Biochemist: The target is an AraC-like DNA-binding protein from Bacteroidota: MHIDDIKAVYAIKSRLQLNLNEPPNIALLAKEAHMSAPKLRKLFKQTFGKGVFEYYQSTRMQEAAQLLKEKRLTVSEAGYRLGFTNLSHFSRVFEQYMGMKPKKYQSQQ

The starting nanobody is: EVQLVESGGGLVQAGESLRLSCAASGSLADANSVGWYRQPPGKQREGVAAIAVFDFLIYAESVKGRFAISKANAKNTVYLQMNSLRPEDTAVYYCKVGRGGGMYWGQGTQVTVSS

Predicted complex (target, then binder):
Amino acid sequence: MHIDDIKAVYAIKSRLQLNLNEPPNIALLAKEAHMSAPKLRKLFKQTFGKGVFEYYQSTRMQEAAQLLKEKRLTVSEAGYRLGFTNLSHFSRVFEQYMGMKPKKYQSQQ
Amino acid sequence: EVQLVESGGGLVQAGESLRLSCAASGSLADANSVGWYRQPPGKQREGVAAIAVFDFLIYAESVKGRFAISKANAKNTVYLQMNSLRPEDTAVYYCKVGRGGGMYWGQGTQVTVSS
Repeated sequence: MHIDDIKAVYAIKSRLQLNLNEPPNIALLAKEAHMSAPKLRKLFKQTFGKGVFEYYQSTRMQEAAQLLKEKRLTVSEAGYRLGFTNLSHFSRVFEQYMGMKPKKYQSQQ
Repeated sequence: EVQLVESGGGLVQAGESLRLSCAASGSLADANSVGWYRQPPGKQREGVAAIAVFDFLIYAESVKGRFAISKANAKNTVYLQMNSLRPEDTAVYYCKVGRGGGMYWGQGTQVTVSS
């Protein structure tokens, strides 16, 4: 893996961590990194063990868990903060990624 | 689609230990979460322990300090080490895997803890 490629995929990871309420645009990220979308997907997964969208979603759910742990937000507010418009969808995704429904998770913190 | 098979359940005395295993038919390395649920007699299924994204560990308060979840990706297996078992831990234990497109359950293994 070329060192410029390594730097590019780390920069993309950092951008994903800063923009948790908007899904990544792979074509734009690849263009900014001066590589094709297929190459970006391959290198990102090779480097971080997850595809770009899966990394974004995993990070969103980790942030959701932190918001619920602090108990400053309701489950609804945490879901909306992270860009969900359907709370049933948020709950299902949270359970898929965190292994527990968000209300149950919050009650155990 | 992932198939999950639990094993290691049985009858034990209070204070003893058991180790549950869950063998997966597909890779666990790309799972979002893996975990254990249980259903006590006459009660609803409840979460026990999970390995969430980024290997974050979650335990129900009632089992903290007594149970330990782990996984072996090379064996596609999730474990639940259950120490200091109590009669209230009696339940059918289910393995669960969350990954893109769904959540998958095993068939369950019975754990019975006698006083």

Structural biologist: All the structures and binding outcomes we discuss are computed, not measured.

Biochemist: Numbering each chain sequentially, is the nanobody's p.Asn32Gln variant going to bind the target worse?

Structural biologist: No, better, by prediction, and it becomes the parent. The starting design has no reliable placement, whereas Gln32 in CDR1 hydrogen-bonds to target Glu54 and Gln96 and rests against Glu54 and Tyr97. The extra methylene probably brings the amide within reach of these partners.

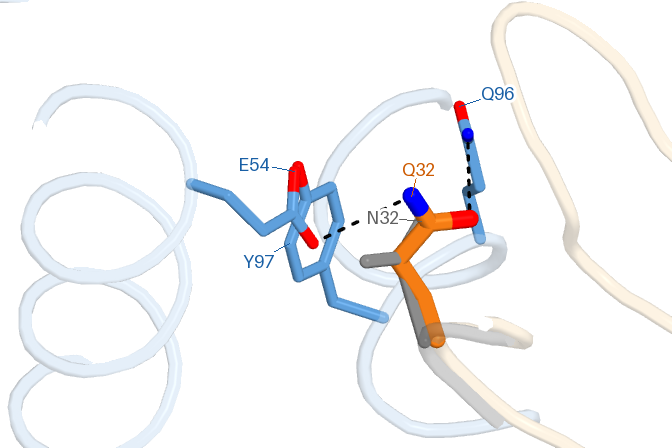
The p.Asn32Gln edit beside target Glu54, Gln96 and Tyr97, with the old side chain gray, the new one orange and target residues blue. Here and below, any dashes link polar atoms that lie close in one sampled model; only those that persist from model to model count as bonds in the text.

Biochemist: Might p.Phe54Ile be expected to bind more poorly?

Structural biologist: Yes, far poorer binding is expected, so the parent stays. Phe54 in CDR2 lies against target Lys50, Tyr55, Ser58 and Gln62; with isoleucine, no convincing complex emerges. A smaller, branched side chain presumably cannot cover the ring's patch.

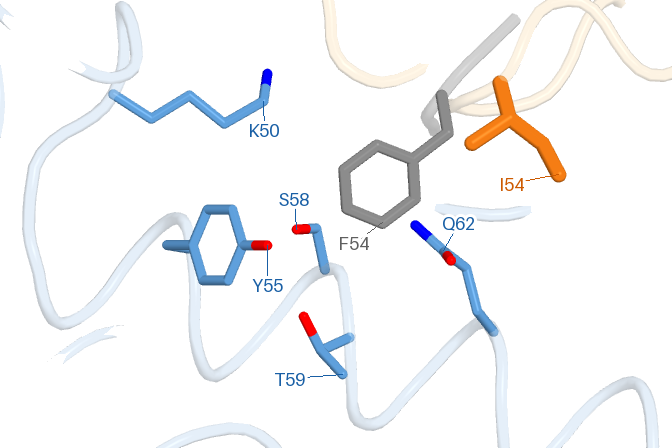
The p.Phe54Ile edit with target Lys50, Tyr55, Ser58, Thr59 and Gln62.

Biochemist: How would p.Gln32Asn + p.Ile58Leu change the interaction?

Structural biologist: It would weaken it, the predictions say. In the parent, Gln32 bonds to target Glu54 and Gln96, and CDR2's Ile58 meets target Met98, Met100 and Tyr105. This candidate's placement is uncertain. Shortening residue 32 again is a likely cause, though the leucine may contribute.

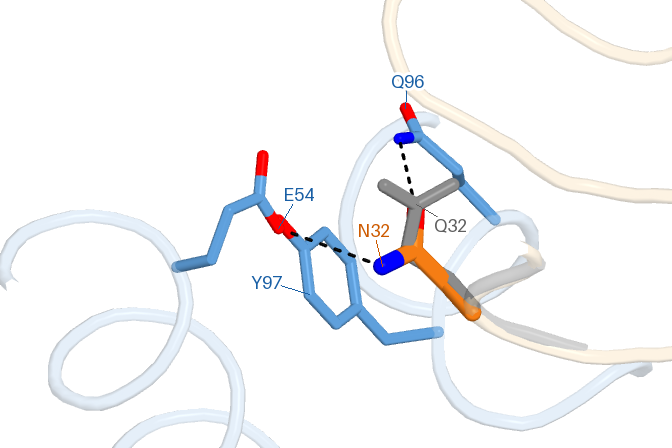
The p.Gln32Asn edit with target Glu54, Gln96 and Tyr97.

Biochemist: Does p.Ala52Ile still hold onto the target as well as the parent?

Structural biologist: No, its predicted hold is much weaker. Ala52 in CDR2 sits against target Met98, and the isoleucine candidate has no dependable pose. I suspect there is too little room for the added bulk.

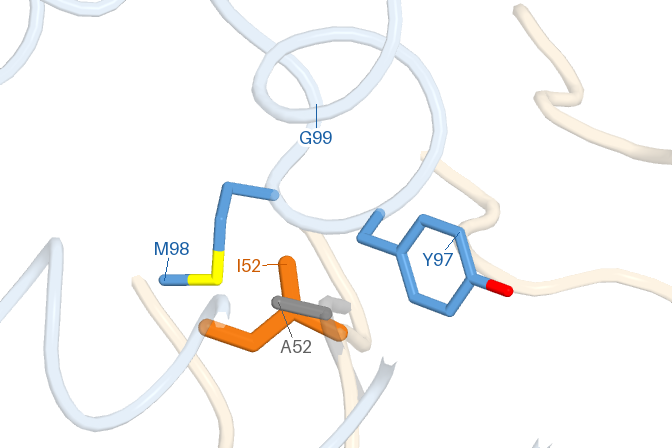
The p.Ala52Ile edit with target Tyr97, Met98 and Gly99.

Biochemist: Is p.Gln32Lys + p.Ser33Ala going to bind worse?

Structural biologist: Yes, far worse in the prediction, with no trustworthy placement. Both edits alter CDR1's hydrogen bonding. Lysine replaces the amide that engages target Glu54 and Gln96, while alanine lacks the hydroxyl that Ser33 offers to that glutamine's backbone. Either could be responsible.

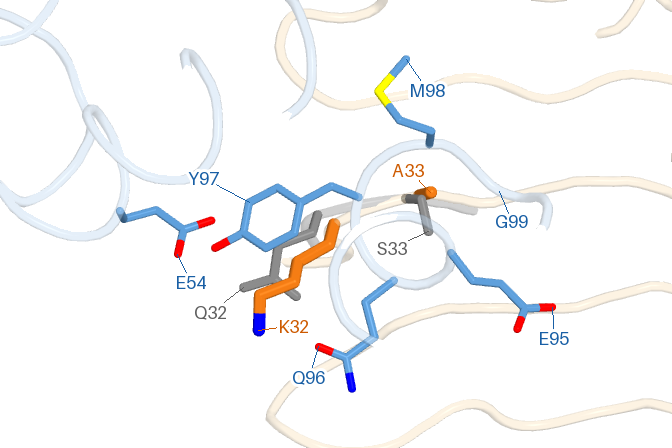
The p.Gln32Lys + p.Ser33Ala edits with target Glu54 and Glu95 through Gly99.

Biochemist: Might p.Gly100Leu bind more poorly?

Structural biologist: No; predicted binding is similar, and the parent stays. The backbone of Gly100 in CDR3 hydrogen-bonds to target Gln96, which leucine only grazes. The backbone of binder Arg99 takes up a bond to Gln96 instead, perhaps compensating, while binder Phe56 loses contact with target Tyr105.

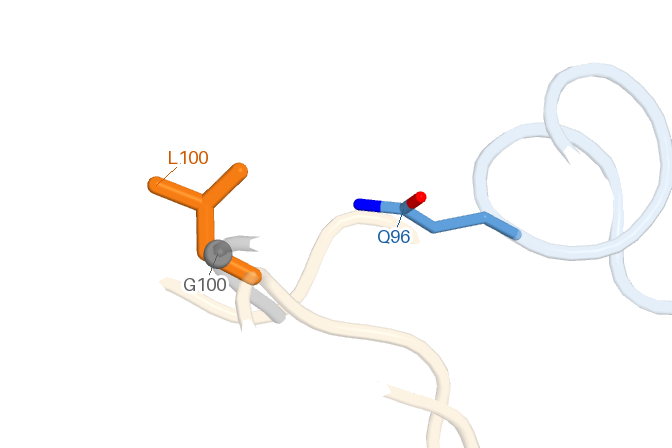
The p.Gly100Leu edit with target Gln96.

Biochemist: How would p.Ala50Phe change the interaction?

Structural biologist: It is predicted to strengthen it greatly, making this the new parent. Ala50 in CDR2 touches only target Gly99, but phenylalanine also reaches Met100 in the same loop. A broad ring plausibly suits a glycine's exposed backbone and a greasy methionine. Binder Ser33 also gains contact with target Met98, and binder Lys96 bonds to Gly99's backbone, although Phe56 and Ile58 part from target Tyr105 and Met100, respectively.

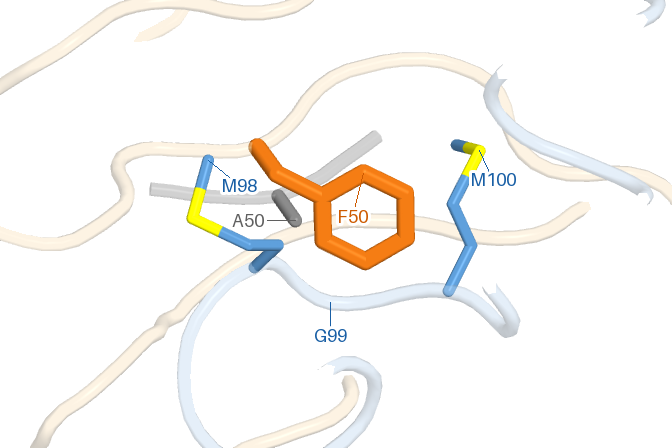
The p.Ala50Phe edit with target Met98, Gly99 and Met100.

Biochemist: Does p.Gly102Met hold on as well as this parent?

Structural biologist: No, it is expected to hold on less well. Either residue at this CDR3 position merely brushes target Gln96. Binder Gln32 gains packing against Gln96, and binder Ser33 loses it against target Met98, but the contacts don't clearly explain the decline.

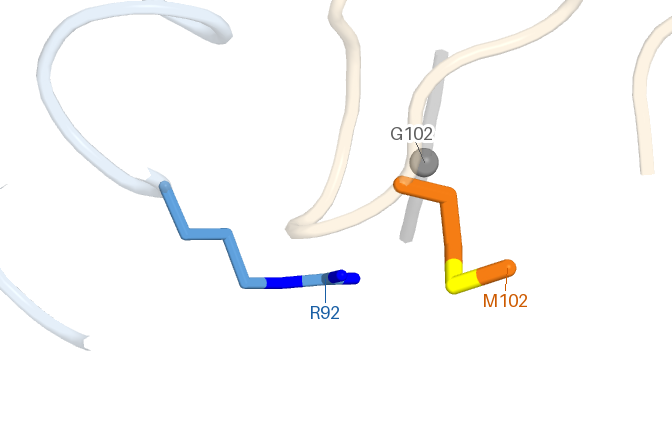
The p.Gly102Met edit with target Arg92.

Biochemist: Is p.Ala52Gly + p.Met103Phe going to bind worse?

Structural biologist: No, better, as modelled, and both edits carry forward. Residue 52 gives up its contact with target Met98 and just skims Tyr97. In CDR3, Phe103 lies against target Glu95 and Gln96, as methionine does. Elsewhere, binder Ala29 gains a backbone bond to target Lys50, and framework Tyr37 trades a bond to target Gly99 for packing against Met100, while binder Val53 loses its backbone bond to Tyr97. The interface seems to resettle, and neither edit can take the credit alone.

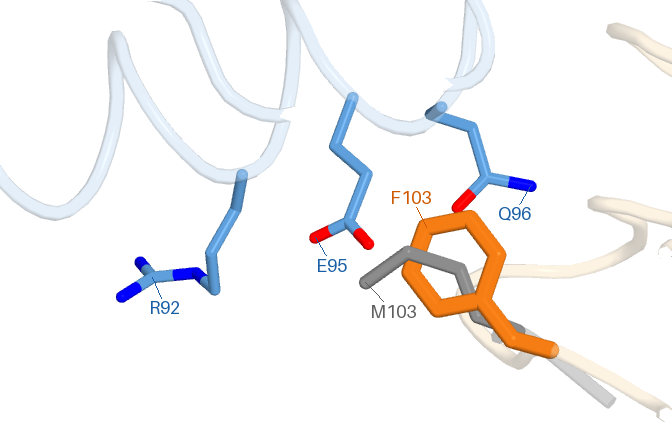
The p.Met103Phe edit with target Arg92, Glu95 and Gln96.

Biochemist: Might p.Phe50Ala + p.Phe56Glu be expected to bind more poorly?

Structural biologist: Yes, much poorer binding is expected, and no credible pose remains. The parent's Phe50 covers target Gly99 and Met100, and its CDR2 neighbor Phe56 meets target Gln62 and Met98. Losing both rings and placing a charge near methionine could all hurt.

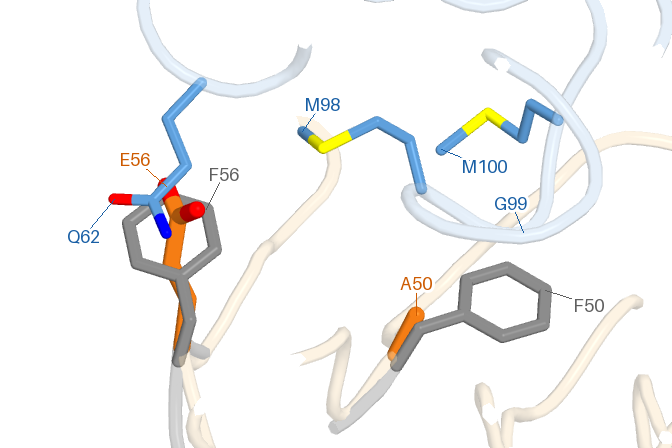
The p.Phe50Ala + p.Phe56Glu candidate laid onto the parent's pose, with target Gln62, Met98, Gly99 and Met100.

Biochemist: How would p.Phe50Ala + p.Phe103Ile change the interaction?

Structural biologist: It would sharply weaken the modelled interaction. Ile103 still meets target Glu95 and Gln96, but Ala50 keeps only Gly99, losing Met100. Backbone bonds from binder Ala29 and Arg45 to target Lys50 and Lys104 also disappear. That suggests position 50, without clearing the isoleucine.

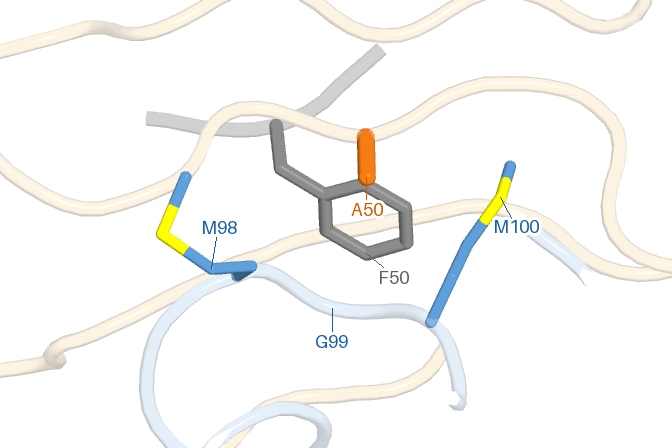
The p.Phe50Ala edit with target Met98, Gly99 and Met100.

Biochemist: Does p.Phe56Gln still hold on as well?

Structural biologist: No, its computed hold is weaker. Where the ring presses against target Gln62 and Met98, glutamine scarcely reaches Met98 and Tyr105. The bonds to target Lys50 and Lys104 go too, and new contacts from binder Ser33, Tyr37 and Val53 apparently don't compensate. A flexible amide may cover this partly nonpolar surface poorly.

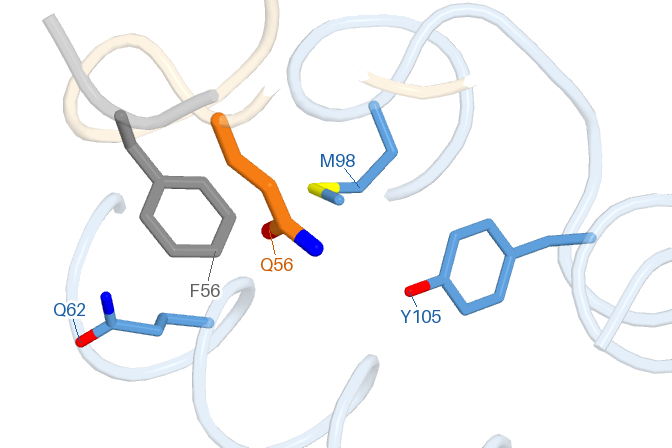
The p.Phe56Gln edit with target Gln62, Met98 and Tyr105.

Biochemist: Is p.Phe50Ala alone going to bind worse?

Structural biologist: Yes, far worse, by prediction. Binder residues 50 and 37 both lose target Met100, and the bonds to target Lys50 and Lys104 vanish, though those from Tyr37 and Val53 to the target backbone return. This edit suffices for a large loss, so the paired candidates containing it say little about Glu56 or Ile103.

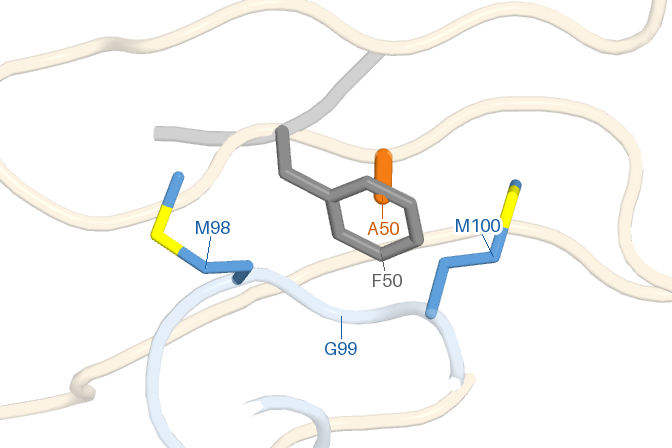
The p.Phe50Ala edit beside target Met98, Gly99 and Met100.

Biochemist: Might p.Phe50Ile bind more poorly?

Structural biologist: Yes, far poorer binding is expected. Like alanine, isoleucine touches target Gly99 but misses Met100, and the same surrounding contacts are lost. Hydrophobicity alone seems insufficient; the ring's reach and flatness probably matter.

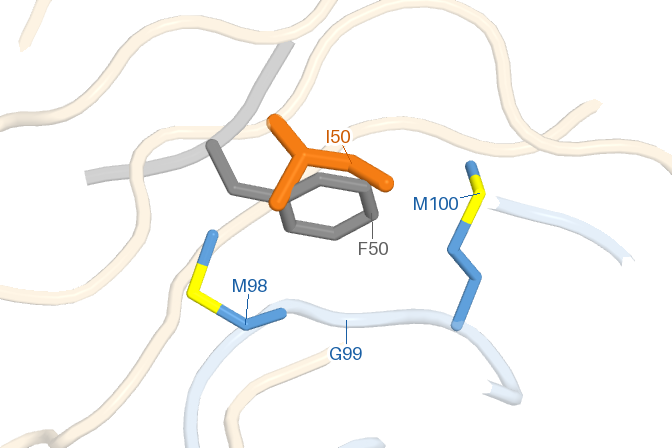
The p.Phe50Ile edit with target Met98, Gly99 and Met100.

Biochemist: How would p.Ile58Thr change the interaction?

Structural biologist: It is predicted to weaken it. Ile58 spans target Met98 and Tyr105, whereas threonine retains only Tyr105. Being smaller and more polar, it is presumably a poorer partner for methionine.

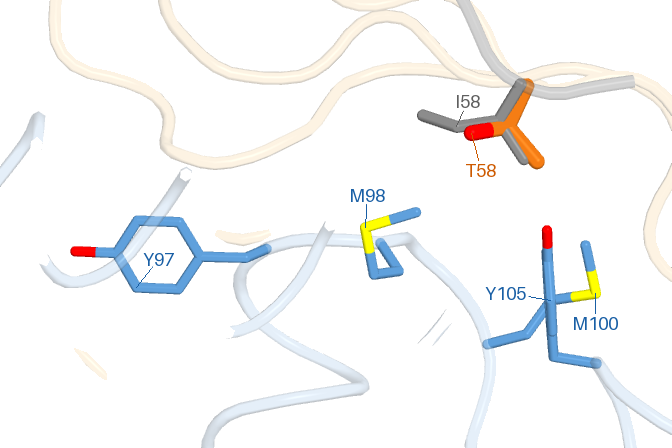
The p.Ile58Thr edit with target Tyr97, Met98, Met100 and Tyr105.

Biochemist: Does p.Phe56Trp still hold on as well as the parent?

Structural biologist: No, it holds on less well in the prediction, so the parent stays. Both rings contact target Gln62 and Met98, leaving the difference unexplained. The larger indole may simply fit less comfortably.

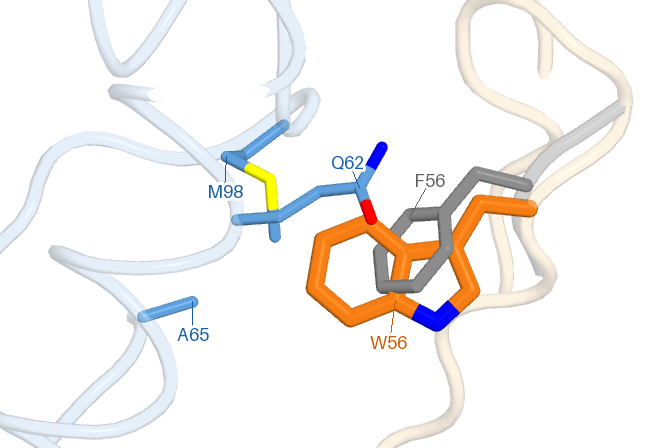
The p.Phe56Trp edit with target Gln62, Ala65 and Met98.

Biochemist: Which design comes out best overall?

Structural biologist: The one carrying p.Asn32Gln + p.Ala50Phe + p.Ala52Gly + p.Met103Phe, with a confidently modelled interface and far better predicted binding than the start: EVQLVESGGGLVQAGESLRLSCAASGSLADAQSVGWYRQPPGKQREGVAFIGVFDFLIYAESVKGRFAISKANAKNTVYLQMNSLRPEDTAVYYCKVGRGGGFYWGQGTQVTVSS

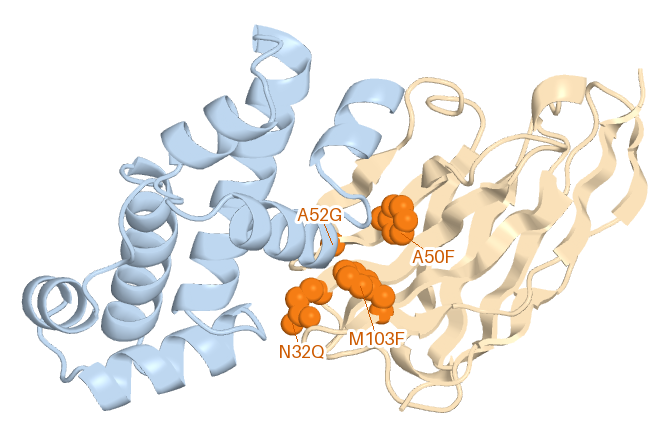
The whole final complex, with the target pale blue, the binder pale orange and side chains that differ from the start as orange spheres.

Biochemist: What does this target want from a binder?

Structural biologist: The predictions favor a precisely sized, nonpolar CDR2: Phe50 over target Gly99 and Met100, Phe54 against Phe48, Lys50 and Tyr55, Phe56 against Gln62 and Met98, and Ile58 spanning Met98 and Tyr105. Alongside, they favor hydrogen bonding from binder Gln32 to target Glu54 and Gln96, accompanied by binder Ser33, whose separate value is untested. Binder Gly52 and Phe103 are favored as a pair.

On the binder, they argue most strongly against alanine or isoleucine at 50, isoleucine at 52 or 54, and lysine at 32 combined with alanine at 33. They also disfavor asparagine at 32, glutamine or tryptophan at 56, threonine at 58 and methionine at 102.